# Editing a minibinder against a DUF190 protein

Our target is the DUF190 domain-containing protein from Methylocella tundrae.

Target sequence: MRSPVEAVLLRVFVAESDHFHGRPLAEAIFMKALERKMAGATVLPGPEGFGHGRRIHSQINVDAAPCSPLIVEIVDTREKIDQFLPEVDEMVETGLVTLEIVRAISFSPDGALAGR

Starting binder: DYVRMYVYDLGNGTYFTAIYINKKDVIAIRKIQDFMEKNGMPYEAFERGRLVILQSRINEEQLEKILDYLEKEFKDDLLIIIFESQ

Predicted starting complex, target first:
Amino acid sequence: MRSPVEAVLLRVFVAESDHFHGRPLAEAIFMKALERKMAGATVLPGPEGFGHGRRIHSQINVDAAPCSPLIVEIVDTREKIDQFLPEVDEMVETGLVTLEIVRAISFSPDGALAGR
Amino acid sequence: DYVRMYVYDLGNGTYFTAIYINKKDVIAIRKIQDFMEKNGMPYEAFERGRLVILQSRINEEQLEKILDYLEKEFKDDLLIIIFESQ
């Protein structure tokens, strides 16, 4: 087994209804991560969210406006995440973006974390 | 198809783990469940959207076993994220 290495987890909280140039925002961010050969990227459903307009987005706590929060997670070295952040900033007008130091093991042909 | 594993170090020799698999990959789900069952790793299974989530609380020895298993069986598109306790 490969040993875990220190990495940065970038989380971008978006609504399913958010778009960038006519394309769903979560998809746009995910495809950009693929283009940049980031070590790992995942789109997850969120159980509850705080999004645009400060409304609670929840599958359980339905209000009058439907909201389906998504989380785009991207993992790579600090350097690669720092280089990627300006591109996220260009796509995301409002919303929550978080960074967390984690340990990670990636088995991607293009994006192994070791030796980066 | 991918496998994503999230590991939360609870700080007392136990770990909370969540393994995410596409619900259409029935073979992968069954393989991982069989491995956990045979190795004494009780788990709960949930569906959310297109994913099945297998959650468990395990010790360090069990964690090493499941990590080695996933690396061996699912290395083509595997990502493991580990959150350290303070």

Every structure and outcome here is a computed prediction, not a laboratory measurement.

## Step 1

We begin by changing the binder's Tyr20 to Arg and Asp76 to Glu. Tyr20, on strand 2, rests against target Leu44, while Asp76, in a loop, grazes target Phe107 and Pro109.

Predicted binding deteriorates versus the template, our best design so far. The variant has no reliable pose, but charged arginine may suit that leucine less than a ring does.

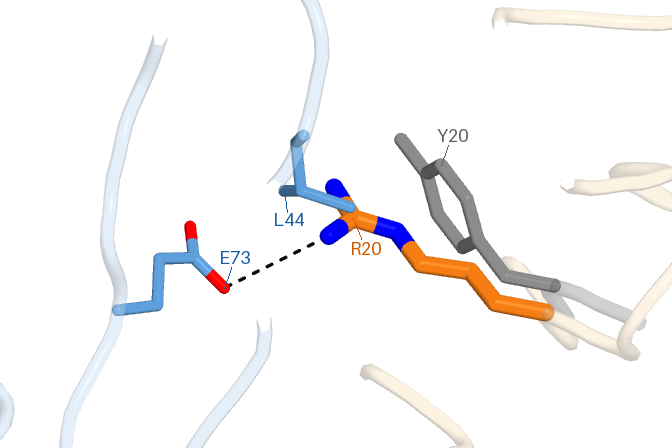
Tyr20 to Arg near target Leu44 and Glu73, with the old side chain gray, the new orange and target residues blue. Only one of the repeated predictions is pictured each time, with dashes for its possible hydrogen bonds; the description keeps to bonds found in a majority of the models.

## Step 2

On helix 2, we try Asp68 to Leu and Glu71 to Phe. Asp68 brushes target Met1. Glu71 hydrogen-bonds to that methionine's backbone and touches target Phe107.

This variant is predicted to bind worse. Its placement is uncertain, so contacts cannot tell us why.

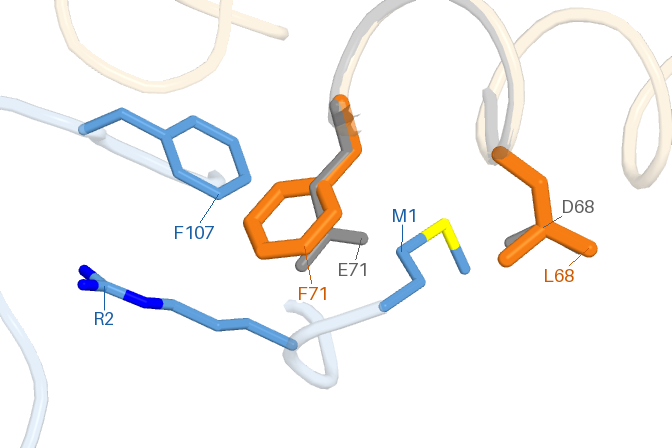
Glu71 to Phe and Asp68 to Leu, overlaid on the template's pose near target Met1 and Phe107.

## Step 3

Now consider Tyr6 to His, Ile81 to Arg and Phe83 to Met. Tyr6, on strand 1, hydrogen-bonds to target Glu73. On strand 5, Ile81 meets target Val75 and Val102, and Phe83 meets target Leu9, Glu100 and Val102.

The computed outcome is a loss, with no dependable pose. A charge among valines is one suspect, though three edits come together.

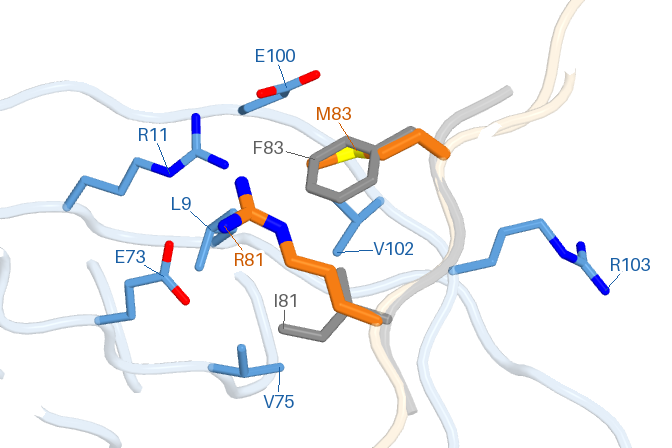
Ile81 to Arg and Phe83 to Met, overlaid on the template's pose near target Leu9, Val75 and Val102.

## Step 4

Next come Glu71 to Trp, Lys75 to Leu and Asp76 to Glu. All three old residues reach target Phe107, Asp76 only faintly.

Modelled engagement fades, and no clear pose emerges. Tryptophan may be too bulky here, but we cannot separate the edits.

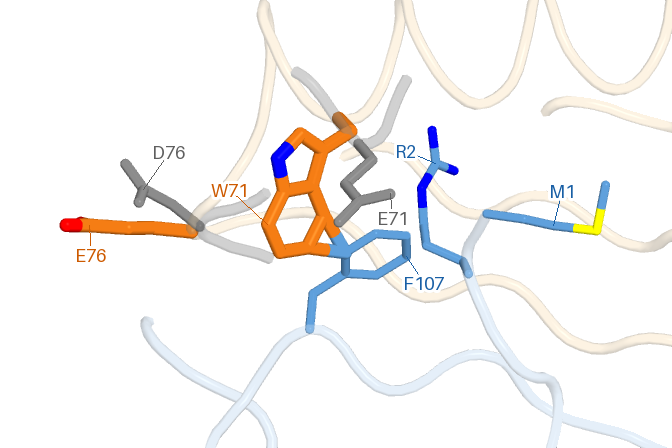
Glu71 to Trp and Asp76 to Glu, with target Met1 and Phe107.

## Step 5

We try Leu67 to Met, Glu71 to Ala and Glu84 to Asp. Leu67 and Glu71 lean on target Met1, while Glu84, just past strand 5, forms a salt bridge with target Arg103.

Predicted affinity is about unchanged, so the template stays. Met67 only skims Met1 and Ala71 gives up a hydrogen bond, but Ala71 still packs and Asp84 keeps the bridge, which may suffice.

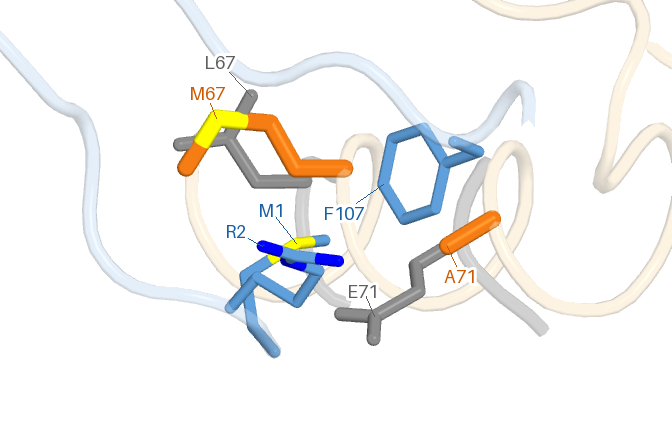
Glu71 to Ala and Leu67 to Met, with target Met1 and Phe107.

## Step 6

Here is Tyr6 to His alone. The tyrosine both lies against target Glu73 and hydrogen-bonds to it.

Predicted binding improves, and this becomes the template. His6 keeps the bond. Binder Arg4 gains packing on target Thr42, and binder Leu79 on target Gly40 and Val75, although binder Glu71 loses its bond to target Met1. Perhaps the smaller ring lets the surfaces settle closer.

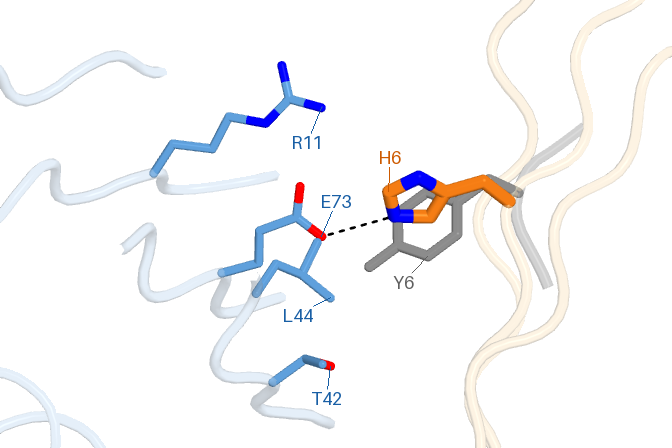
Tyr6 to His, with target Thr42, Leu44 and Glu73.

## Step 7

On strand 3, we change Arg48 to Lys. The arginine lies against target Pro45.

We expect this variant to bind about equally, and we keep the template. Lys48, also long and positive, holds that contact and bonds to the backbone of target Gly46. Binder Leu79 leaves target Val75, possibly offsetting this.

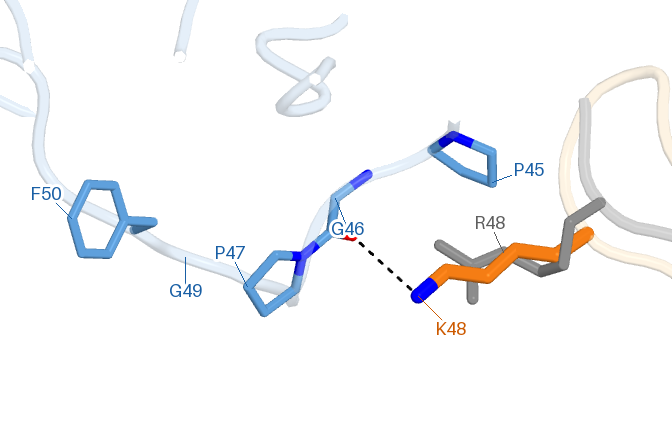
Arg48 to Lys, with target Pro45 and Gly46.

## Step 8

Now take Arg4 to Ser and Ile80 to Phe. Arg4, on strand 1, hydrogen-bonds to target Thr42 and the Ala41 backbone. Ile80 pairs backbone to backbone with target Ile105, as neighboring strands do.

Against the template, the prediction is a loss. Ser4 makes no lasting contact, and the pose shifts: Phe80 meets target Gly40, Thr42 and Val75, while binder Ile81 takes over the Ile105 pairing. Strand 5 seems to slip out of register, and either edit could be responsible.

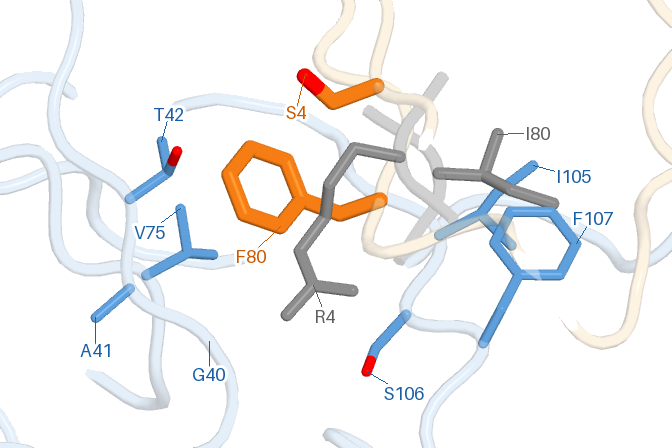
Ile80 to Phe and Arg4 to Ser, with target Thr42, Val75 and Ile105.

## Step 9

What about Ile81 to Asp? The isoleucine sits against target Val75 and Val102.

Predicted engagement fades sharply, leaving no trustworthy pose. Burying a charge among valines probably costs it its water and offers no partner in return, which also fits the arginine in step 3.

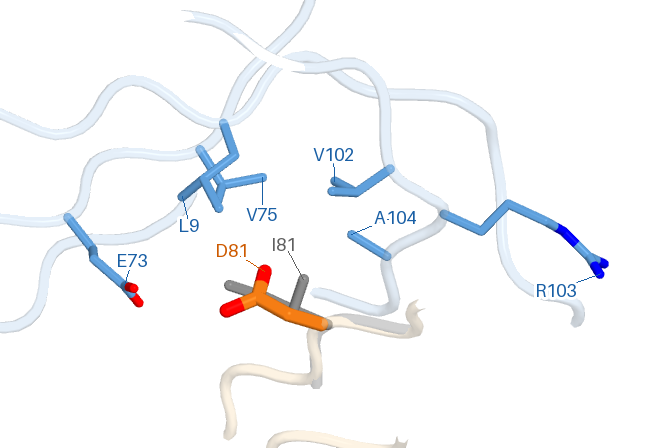
Ile81 to Asp, overlaid on the template's pose near target Val75 and Val102.

## Step 10

We combine Glu71 to Ala with Leu78 to Pro. Glu71 touches target Met1, Arg2 and Phe107. Leu78, on strand 5, shares a backbone hydrogen bond with that phenylalanine.

We see a large loss in predicted affinity, and no settled pose. Ala71 appears tolerated in step 5, so suspicion falls on proline, whose ring can distort a strand.

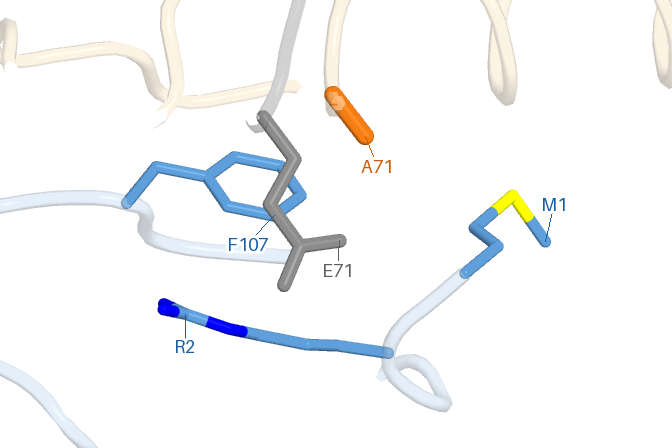
Glu71 to Ala, with target Met1, Arg2 and Phe107.

## Step 11

Next are Arg4 to Tyr and Lys75 to Phe. Arg4 bonds to target Ala41 and Thr42, and Lys75, in a loop, lies against target Phe107.

Predicted binding improves greatly, and both edits enter the template. Tyr4 covers target Thr42 and Leu44 and hydrogen-bonds to target Glu73, while Phe75 sets its ring against Phe107. Binder Tyr2, Leu51 and Glu71 add contacts with target Thr42, Leu44 and Met1, respectively. Aromatic packing plausibly helps, though neither edit is tested alone.

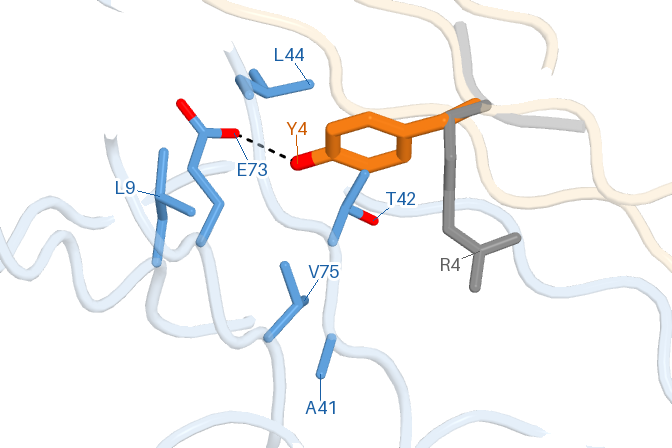
Arg4 to Tyr, with target Thr42, Leu44 and Glu73.

## Step 12

We try Tyr2 to Leu, Arg48 to Tyr and Asp76 to Ser. Tyr2 hydrogen-bonds to target Thr42. Arg48 holds target Pro45 and Gly46 and forms a salt bridge with target Glu48. Asp76 meets target Pro109.

This variant is predicted to bind far worse. The pose shifts, Leu2 and Ser76 hardly reach the target, and Tyr48 rests on target Pro45 and Gly49. The missing polar bonds may have helped position the binder.

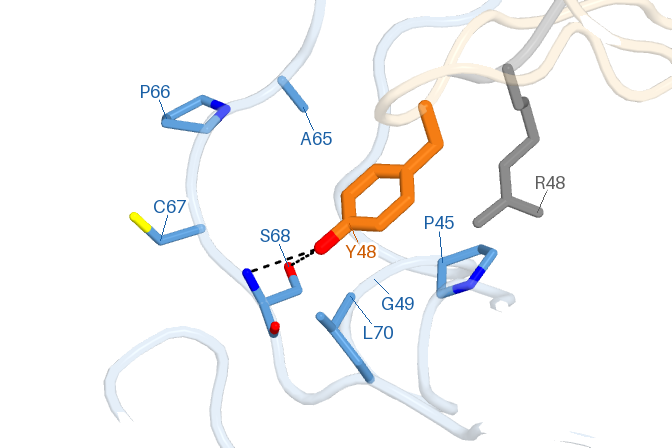
Arg48 to Tyr, with target Pro45 and Gly49.

## Step 13

Consider Glu71 to Gly, Leu78 to Ala and Leu79 to Lys. Glu71 contacts target Met1 and Phe107, Leu78 pairs with Phe107, and Leu79 touches target Val75 and Ser106.

The computed outcome is a loss. Gly71 scarcely reaches Phe107, and Ala78 touches it without the backbone bond. Lys79 keeps only Ser106, and binder Leu51 leaves target Leu44. Lysine may be a poor neighbor for valine.

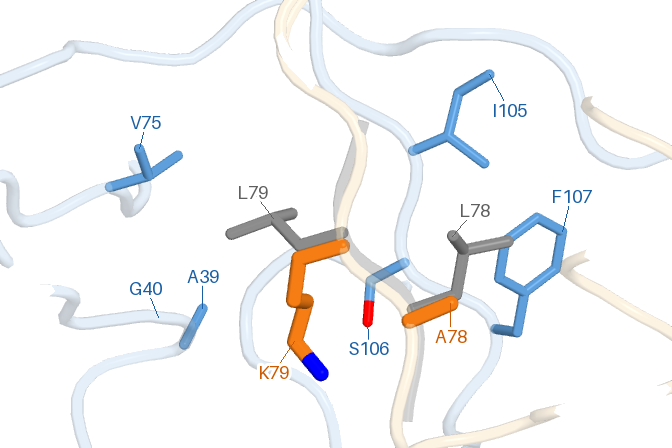
Leu79 to Lys and Leu78 to Ala, with target Val75, Ser106 and Phe107.

## Step 14

We repeat Glu71 to Gly and Leu78 to Ala, both beside target Phe107, now with Glu84 to Asp. In this template, Glu84 only grazes target Arg103.

Modelled engagement intensifies, and all three edits join the template. Gly71 and Ala78 behave as before, Asp84 forms a salt bridge with Arg103, and binder Ile80 gains contact with Phe107. The contrast with step 13 suggests that keeping Leu79, adding Asp84, or both make the difference.

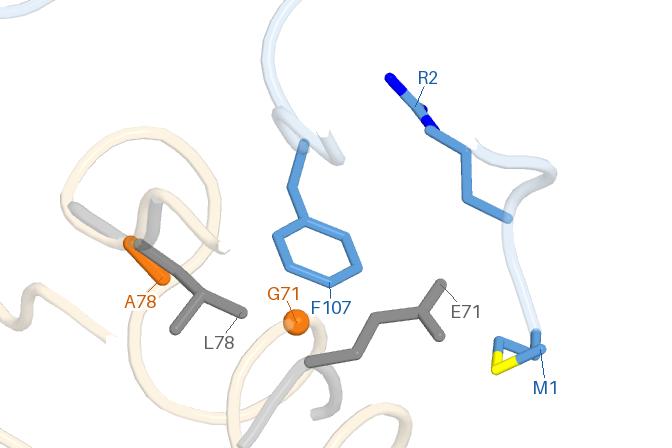
Leu78 to Ala and Glu71 to Gly, with target Met1 and Phe107.

## Step 15

Now we change Lys24 to Phe and Gly49 to Arg, at loop positions with no consistent hold on the target.

Predicted affinity is about the same, and the template stands. Phe24 stays uninvolved, while Arg49 forms a salt bridge with target Glu16 and touches target Leu70. Immobilizing a flexible arginine may cost what those contacts earn.

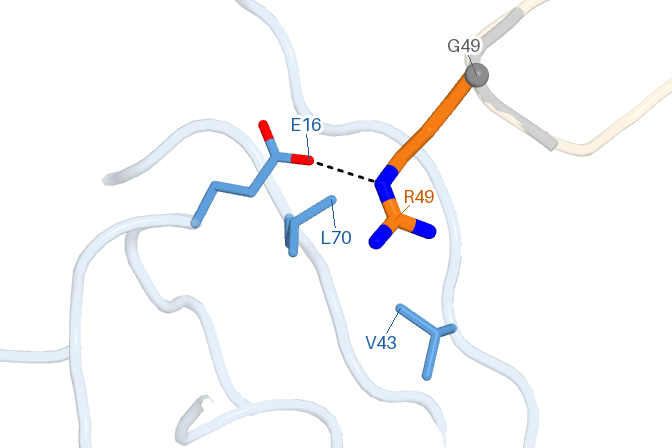
Gly49 to Arg, with target Glu16 and Leu70.

## Step 16

Take Val26 to Leu, Arg48 to Lys and Asp76 to Pro. Val26, on helix 1, has no regular target partner. Arg48 holds target Pro45 and Gly46, and Asp76 meets target Ser108.

Predicted binding deteriorates versus the template. The new residues make the same contacts, which leaves the loss unexplained.

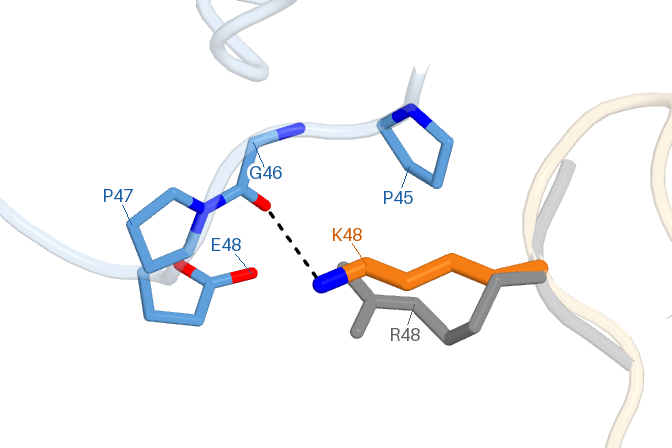
Arg48 to Lys, with target Pro45, Gly46 and Glu48.

## Step 17

We try Tyr4 to Phe, Leu51 to Val and Asp84 to Ser. Tyr4 contacts target Thr42, Leu44 and Glu73. Leu51, on strand 4, also meets Leu44, and Asp84 pairs with target Arg103.

This variant is predicted to bind far worse. In a shifted pose, Phe4 keeps only Thr42, Val51 moves to target Pro45, and Ser84 lets go. Losing the hydroxyl, the charge and some hydrophobic reach could each contribute.

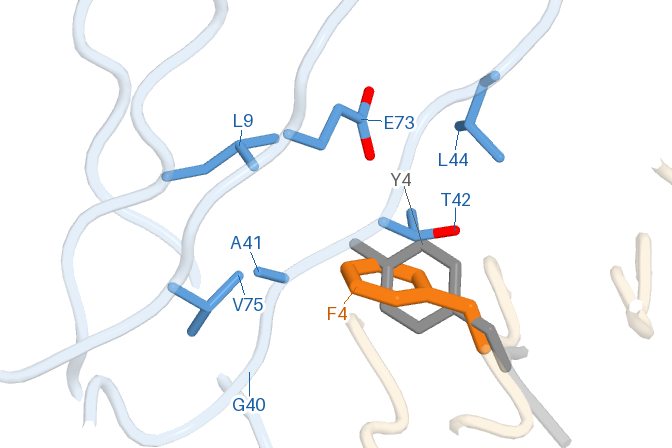
Tyr4 to Phe, with target Thr42, Leu44 and Glu73.

## What this target wants

Our best design comes from step 14 and is predicted to bind far better than the start. It carries Tyr4, His6, Gly71, Phe75, Ala78 and Asp84.

Final binder: DYVYMHVYDLGNGTYFTAIYINKKDVIAIRKIQDFMEKNGMPYEAFERGRLVILQSRINEEQLEKILDYLGKEFFDDALIIIFDSQ

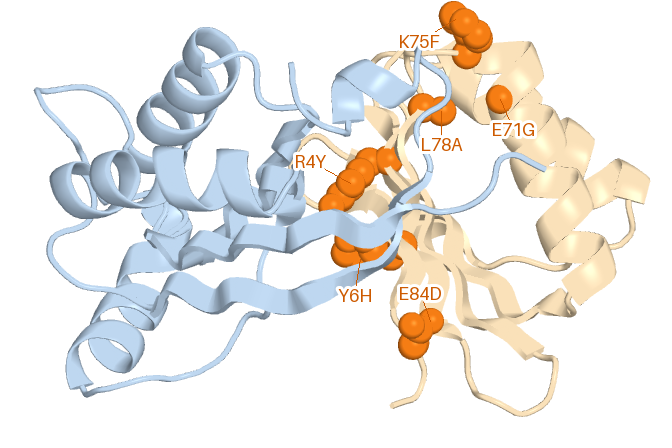
The final complex, with the target pale blue, the binder pale orange and side chains that differ from the start as orange spheres.

The predictions favor a binder strand whose Ile80 and Ile82 pair with the backbones of target Ile105 and Arg103. They favor hydrophobic side chains at binder positions 79, 83 and especially 81, which faces target valines, and an acid at 84 for target Arg103.

Around that strand, they favor binder Tyr4 and His6 as hydrogen-bond partners for target Glu73, and binder Tyr2 for target Thr42. Binder Tyr20 and Leu51 cover target Leu44, binder Phe75 meets target Phe107, and a long, positive side chain at binder position 48 suits target Pro45 and Gly46.

They disfavor charge at binder position 81. With less certainty, because the edits come in groups, they also disfavor proline at 78, lysine at 79, large rings at 71 or 80, and stripping the polar groups that engage the target at 2, 4, 48 and 84.